# Nanobody design against a DUF6841 protein

The target is a DUF6841 domain-containing protein from an Acidobacteriota bacterium.

Target sequence: MNQTPLQTLLAYVHAFESLRADEVISFYELPCTFIRPDGVWIVQDEATALVLANHLIDHAKGQGYRKTEVCEIAMRTLAPELIELNGVFIRYGESQAELARFGFTYILHGNNNEWKIVVAVAHSAVTATTLLSPAAGE

Starting nanobody (numbered sequentially, not by an antibody scheme): EVQLVESGGGLVQPGGSLRLSCTASGMLYLFGSMGWYRQAPGNQRELAATISSRGRTNYADSVKGRFTISRDKNTVYLQMNSLKPEDTAVYYCHLGFDTLEPGDIDYWGQGTQVTVSS

The two are predicted to dock like this:
């Protein structure tokens, strides 16, 4: 069965909503690079990824996490096996309480009809600035 | 489970110095920043200093130039010089890190009392 990059993203969100660390980490290709404005980390192996995922999931449980909404999704095909996928995640708790909102930018690597995250960037949720777009008119 | 163990607090005269230390258990220190927050009676907990896993430091304006944060693997140190009565507080070790997704995950020590008094 072949999943599209978008289907893979949605399956990843579902895995996180199920609070299953082993399923969450299965969407990452290791070693995977994680980038934030304040740091860069490389997760080398599955054992380390499981430790990190369990801490994230335990934290989400403690906040009363229930679901994630994905919006403002955009995709660029960099090569047949390389996709850049970005958007906004919004985490909700009970009674639709917004727990977190952040932008994501993933590089997905394709192999054997399967997409995995090989670079994961998280940043503030912002509207894109189109300075090099033809529509911006310079 | 993450445990943060502080030491080095105490009573000191104005102008004196103290050195705090905090040791983190486990491997999470590799993926985040460590630092010190402080809380005086009746006040909210506030940042004193942080140091990232790559050594980037950040200081509150009130302590800049007098406090120096440093880090050796899983242990973070706060050298506090030229101490003032206003520095009197409980100092809490902090480990903050991101995981596979941002989570604003914070771990706190039990705190160590610093008292600056003549």
């Amino acid at each position: 069965m072949n999943q599209t990059p978008l289907q893979t993203l949605l399956a990843y969100v579902h895995a996180f909503e199920s609070l299953r660390a082993d399923e969450v980490i299965s969407f990452y290709e290791l070693p995977c690079t994680f980038i934030r404005p304040d740091g860069v980390w490389i997760v080398q192996d599955e054992a380390t990824a499981l430790v990190l995922a369990n801490h994230l999931i335990d934290h989400a449980k403690g906040q009363g996490y229930r679901k994630t909404e994905v919006c403002e999704i955009a995709m660029r095909t960099l090569a047949p096996e390389l996709i850049e996928l970005n958007g906004v995640f919004i985490r909700y708790g009970e009674s639709q309480a917004e727990l977190a909102r952040f932008g994501f930018t993933y590089i997905l690597h394709g192999n054997n009809n399967e997409w995995k995250i090989v670079v994961a960037v998280a940043h503030s949720a912002v509207t894109a600035t189109t300075l090099l777009s033809p529509a911006a008119g310079e | 489970e993450v445990q943060l163990v502080e030491s080095g607090g105490g009573l000191v005269q104005p102008g004196g110095s103290l050195r705090l230390s905090c040791t983190a258990s486990g491997m999470l220190y590799l993926f985040g920043s460590m630092g010190w927050y402080r809380q005086a009676p009746g006040n909210q907990r506030e940042l004193a200093a942080t140091i990232s896993s790559r050594g980037r430091t950040n200081y509150a304006d009130s302590v800049k130039g007098r406090f120096t944060i440093s880090r050796d693997k899983n242990t973070v140190y706060l050298q506090m010089n030229s101490l003032k009565p206003e520095d009197t507080a409980v100092y809490y070790c902090h480990l903050g890190f991101d995981t596979l997704e941002p989570g604003d995950i914070d771990y706190w020590g039990q705190g160590t009392q610093v008292t600056v008094s003549s």

All structures and binding outcomes here are computed predictions, not assay measurements.

## Round 1: L to I at position 28, F to R at 31, E to T at 101

These mutations are predicted to weaken binding sharply, and the starting design remains the template. The variant has no reliable pose. In the template's CDR1, L28 touches target H55, and F31 lies against target W41, T48 and L52. E101 in CDR3 forms a salt bridge with target R91 and a hydrogen bond with target Y12. Putting a charge on a largely nonpolar patch and removing the salt bridge could both be costly.

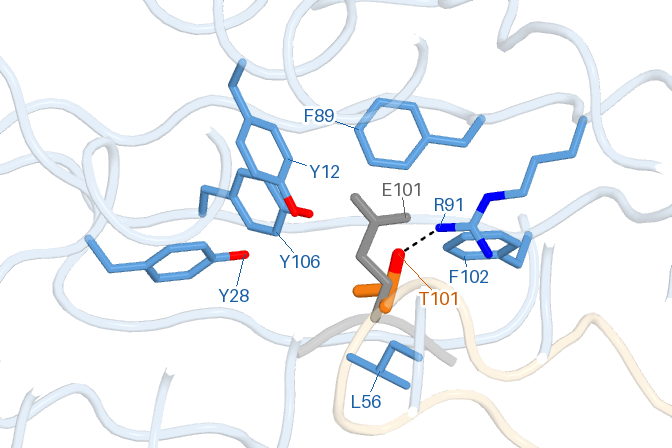
E to T at position 101 near target Y12, R91 and F102, with the old side chain gray, the new one orange and target residues blue. These views use one predicted model apiece and draw its polar contacts as dashes; only those that persist from model to model count as bonds in the text.

## Round 2: S to L at position 53, P to I at 102

Predicted affinity falls steeply, so neither mutation is kept. S53 in CDR2 only grazes target W41, whereas the binder's P102 rests against target R36, F102 and A122. Replacing proline may loosen CDR3, but without a credible pose the cause stays open.

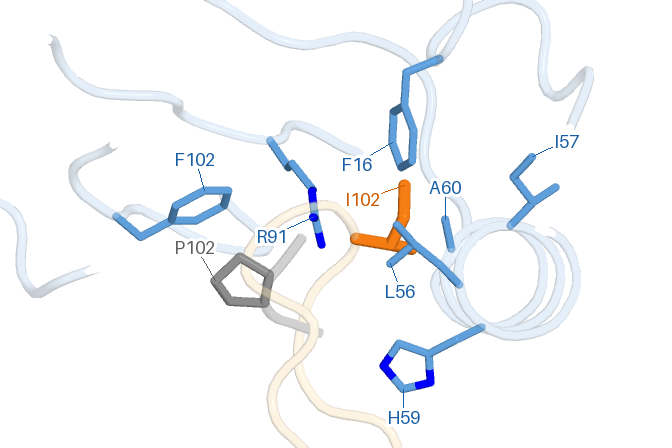
P to I at position 102, overlaid on the earlier pose, near target L56, R91 and F102.

## Round 3: D to P at position 98, L to F at 100

Predicted binding is improved, and this variant becomes the template. D98 had a salt bridge with target R36 but also sat near the like charge of target D38. P98 has neither interaction and keeps the contact with target W41. Like the leucine, F100 touches target F34 and L52, but it exchanges target Y28 and A53 for W41 and V43, in a patch that plausibly suits an aromatic ring.

Target R36 now pairs with binder D104 and hydrogen-bonds to the backbone of binder E101 and G103, while E101 leaves target Y12 and L56. The gain could come from either mutation or both.

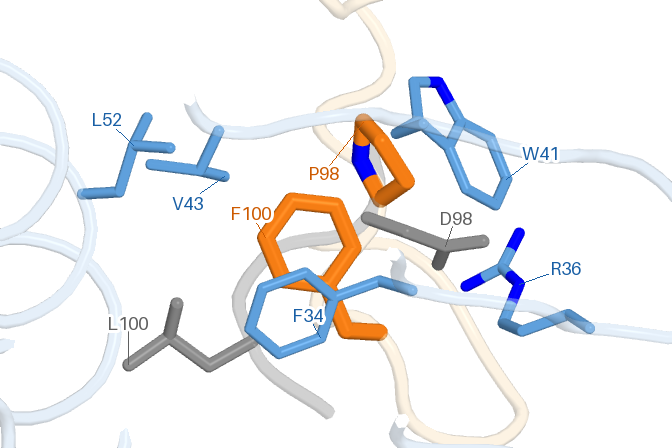
L to F at position 100 and D to P at 98, with the old binder overlaid on the new pose, near target F34, R36 and W41.

## Round 4: P to I at position 98, F to I at 100

The pair is computed to be highly unfavorable and is dropped. No dependable pose emerges. Both template residues touch target W41, and isoleucine offers neither proline's backbone constraint nor phenylalanine's flat face, which may explain the loss.

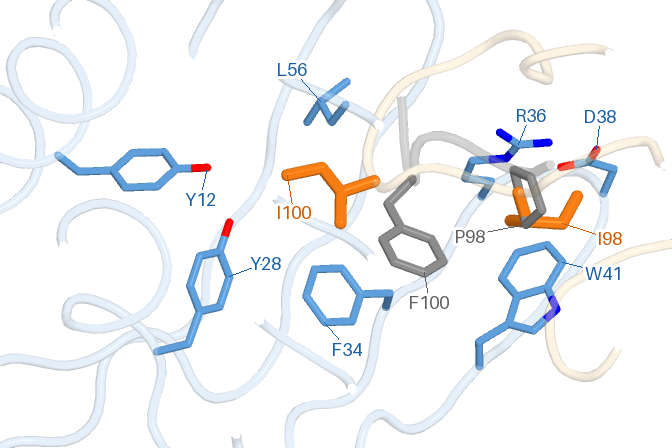
F to I at position 100 and P to I at 98, near target F34, R36 and W41.

## Round 5: M to R at position 27, F to I at 31

Predicted binding is greatly reduced, and the template stands. Its M27 lies on target T48 and V51, and its F31 covers target W41, T48 and L52. A charge at the first site and a smaller side chain at the second probably fit this surface poorly, though the variant cannot be placed with confidence.

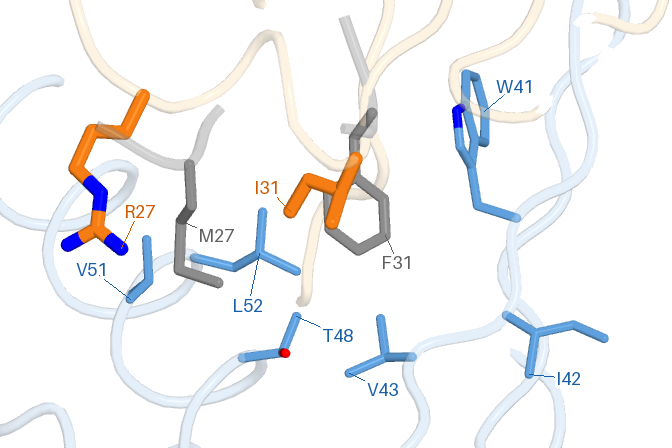
F to I at position 31 and M to R at 27, near target W41, T48, V51 and L52.

## Round 6: P to L at position 102, D to N at 104

These mutations are predicted to strengthen binding, and both enter the template. The proline touched only target F102, while leucine also reaches target A122 and H123. N104 trades the salt bridge to target R36 for a hydrogen bond and removes a negative charge near target D38. Wider packing, less repulsion or both may account for the gain.

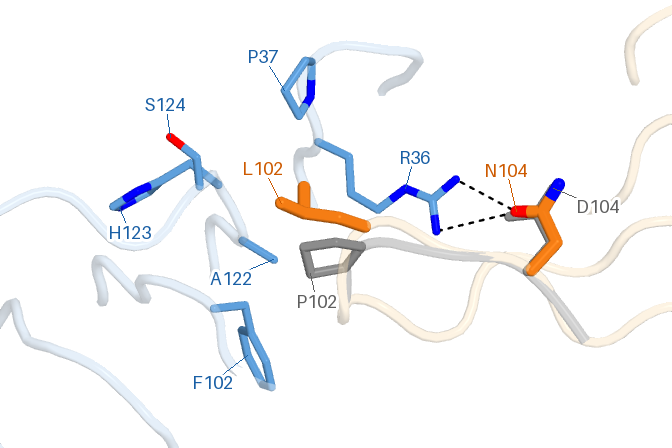
P to L at position 102 and D to N at 104, near target R36, F102, A122 and H123.

## Round 7: S to N at position 53, R to G at 54, L to I at 102

This combination is expected to hurt binding and is set aside. N53 brushes target W41 just as serine did. Glycine gives up the hydrogen bond from binder R54 to the backbone of target V40, and I102 keeps target F102 and H123 but loses A122. Those two losses are the likelier causes.

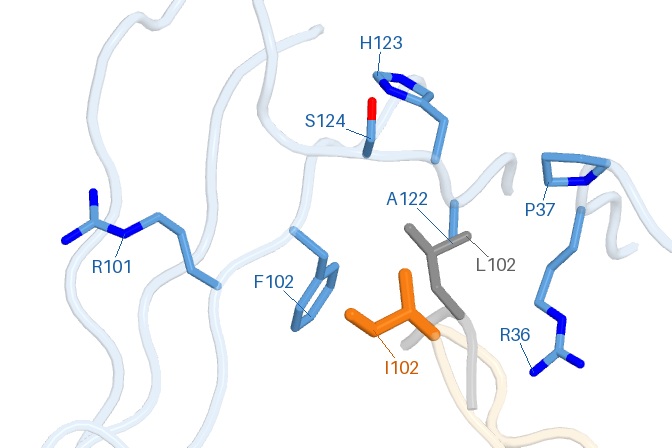
L to I at position 102, near target F102, A122 and H123.

## Round 8: M to Y at position 27, F to I at 100, I to N at 105

Predicted affinity drops a long way, leaving the template unchanged. The mutations alter three nonpolar contacts: binder M27 on target T48 and V51, binder F100 on target F34 and W41, and binder I105 on target H59. Losing the ring at 100 or making 105 polar may be to blame, but there is no trustworthy pose to tell them apart.

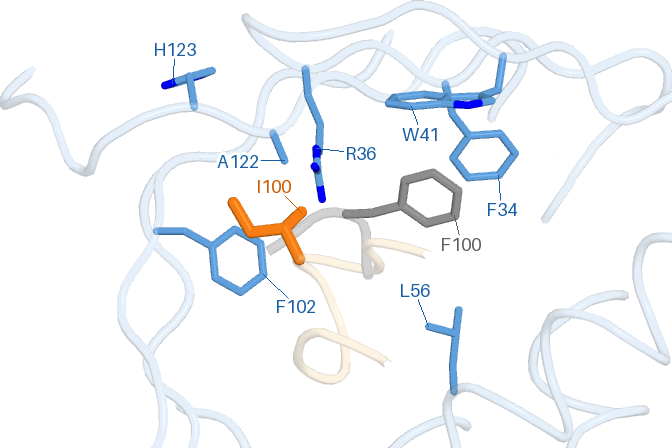
F to I at position 100, overlaid on the earlier pose, near target F34 and W41.

## Round 9: G to A at position 32, S to N at 53, F to L at 97

The set is computed to be favorable and is carried forward as the template. F97 touched target L52 alone, while the smaller L97 meets both L52 and H55, perhaps fitting that helix better. Position 32 makes no lasting target contact before or after, and position 53 still only skims target W41. Alanine might steady CDR1, so the credit cannot go to leucine alone.

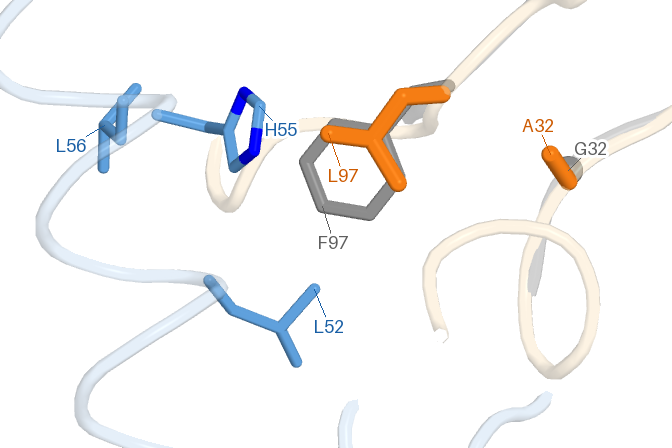
F to L at position 97 and G to A at 32, with target L52, H55 and L56.

## Round 10: P to D at position 98, F to L at 100

Restoring these two starting residues is predicted to weaken binding greatly, and the template is retained. The pose shifts: L100 lies on target F102, A122 and H123, away from target F34 and L56, where the phenylalanine sat. D98 gains a backbone hydrogen bond to target R36 but lacks proline's packing on target W41 and brings a negative charge near target D38. Binder E101 also loses its bond to R36. The template's pair appears to help hold CDR3 in place.

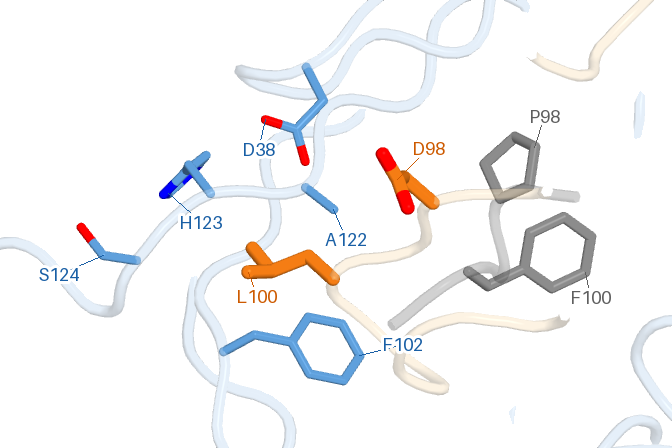
F to L at position 100 and P to D at 98, with the old binder overlaid on the new pose, near target D38, F102 and H123.

## Round 11: P to G at position 98, F to Y at 100

Predicted binding is much reduced, so both mutations are discarded. Again the pose moves. Y100 leaves target F34 and L56 for a site that includes target P37, F102 and H123, and hydrogen-bonds to the backbone of target S124. G98 makes only glancing contacts. Glycine's flexibility, or a hydroxyl ill suited to the original nonpolar site, could drive the shift, and the new contacts apparently do not compensate.

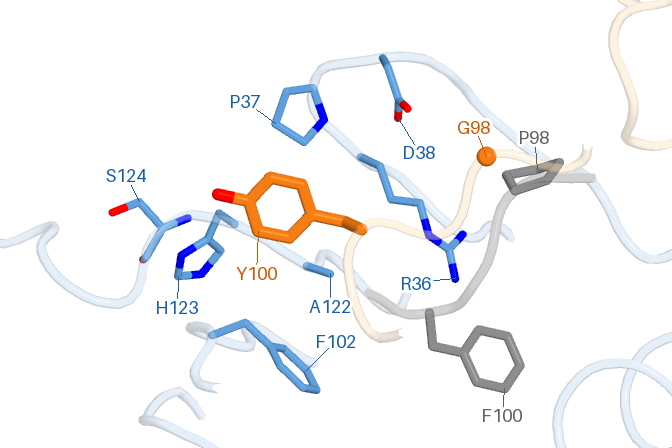
F to Y at position 100 and P to G at 98, with the old binder overlaid on the new pose, near target P37, F102, H123 and S124.

## Round 12: F to W at position 31, Y to G at 107

The two are expected to hurt binding badly and are not adopted. W31 keeps phenylalanine's contacts and adds target I42, although binder M27 loses target T48. G107 abandons tyrosine's hydrogen bond to target H55. That loss may be responsible, or the bulkier ring may disturb CDR1.

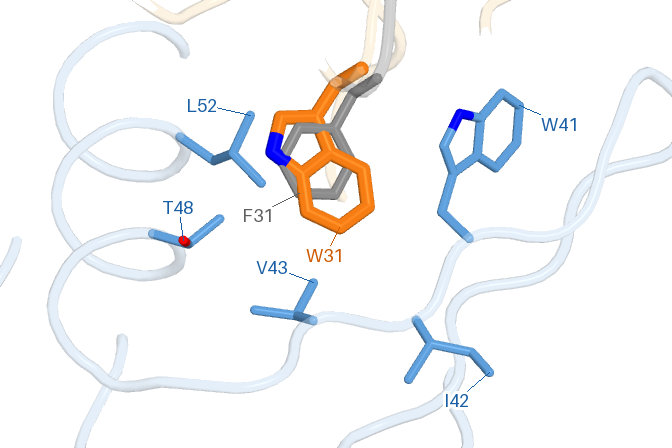
F to W at position 31, near target W41, I42, V43 and L52.

## Round 13: F to S at position 31, N to Y at 53, P to L at 98

Predicted affinity falls substantially, and the template stays. S31 scarcely reaches target W41 and L52, which phenylalanine covered, and binder M27 and L28 lose their earlier contacts on the target helix. Y53 gains packing on target V40 and W41 and a hydrogen bond to the V40 backbone, while L98 adds target R36. These additions seem unable to offset the weakened CDR1 contacts or the loss of proline.

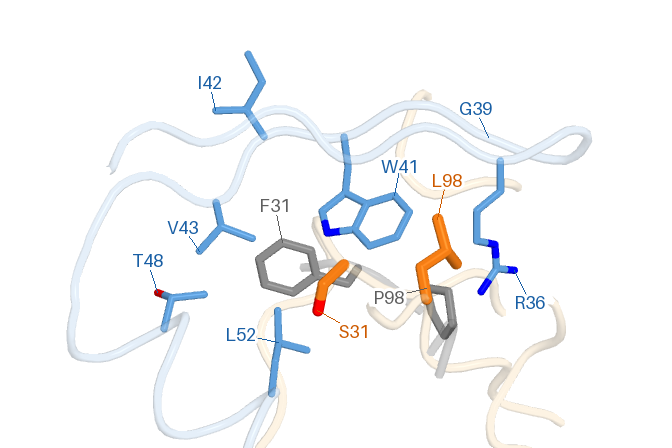
F to S at position 31 and P to L at 98, near target R36, W41 and L52.

## Round 14: F to Y at position 31, Y to M at 107

This variant is computed to be strongly unfavorable and is not kept. Y31 gains a hydrogen bond to the backbone of target I42 but loses target V43 and L52, and binder M27 comes off target T48 and V51. M107 touches target H55 without tyrosine's hydrogen bond. The hydroxyl at 31 may pull the ring from its nonpolar seat, though either mutation could be at fault.

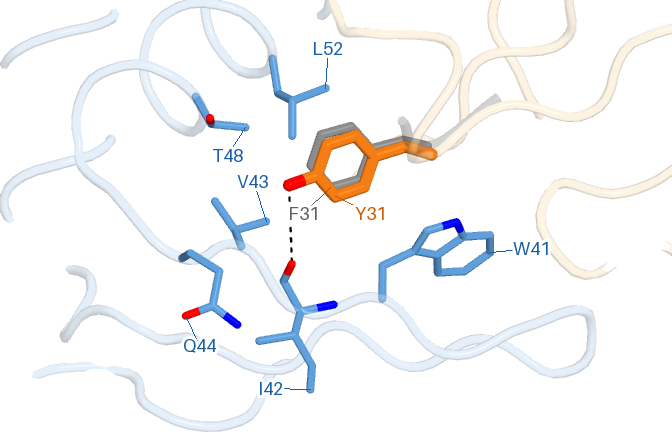
F to Y at position 31, near target W41, I42, V43 and L52.

## Round 15: F to I at position 31, F to L at 100

Together these are predicted to weaken binding, and the template holds. I31 keeps target W41 and T48 but loses V43, L52 and the backbone hydrogen bond to W41. L100 touches target F34 and L56 as phenylalanine did, so the contacts point more toward position 31.

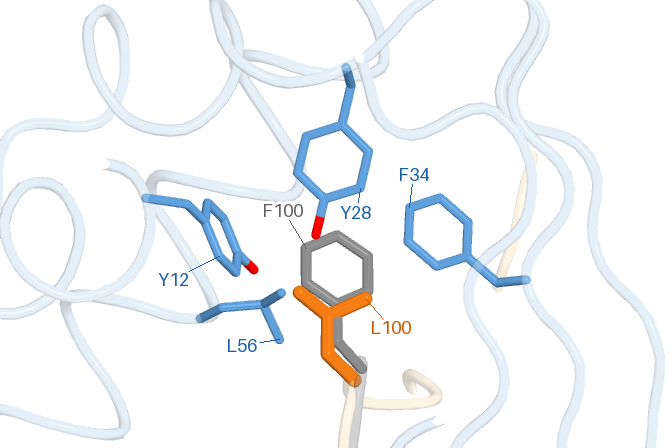
F to L at position 100, near target F34 and L56.

## The resulting design

The best design is the round 9 template, which combines the mutations of rounds 3, 6 and 9. Its modelled interface is confident, and its predicted binding is far stronger than the starting design's.

Final sequence: EVQLVESGGGLVQPGGSLRLSCTASGMLYLFASMGWYRQAPGNQRELAATISNRGRTNYADSVKGRFTISRDKNTVYLQMNSLKPEDTAVYYCHLGLPTFELGNIDYWGQGTQVTVSS

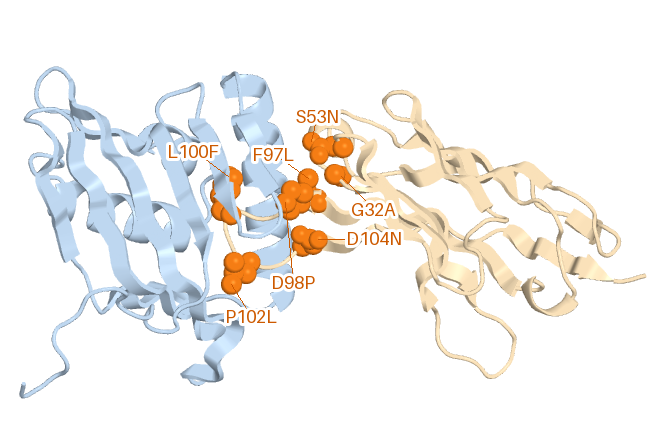
The whole final complex, with the target pale blue, the binder pale orange and side chains that differ from the start as orange spheres.

## What the target wants from a binder

Every round changes several residues, so preferences at single positions are inferences. The predictions favor phenylalanine at binder position 31, against target W41, V43, T48 and L52, and at 100, against target F34 and L56. They also favor proline at 98 beside target W41, leucine at 97 on target L52 and H55, and leucine at 102 on target F102, A122 and H123. Binder M27, L28, T99 and I105 add packing along the target helix.

The favored polar contacts are binder E101's salt bridge to target R91, binder Y107's hydrogen bond to target H55, and hydrogen bonds to target R36 from binder N104 and the CDR3 backbone.

The predictions argue against acidic residues near target D38, arginine at binder positions 27 and 31, isoleucine at 100 and 102, and replacing F31, P98 or Y107. Even tyrosine in place of F31 or F100 appears only in variants with much weaker predicted binding, despite the hydrogen bond it adds.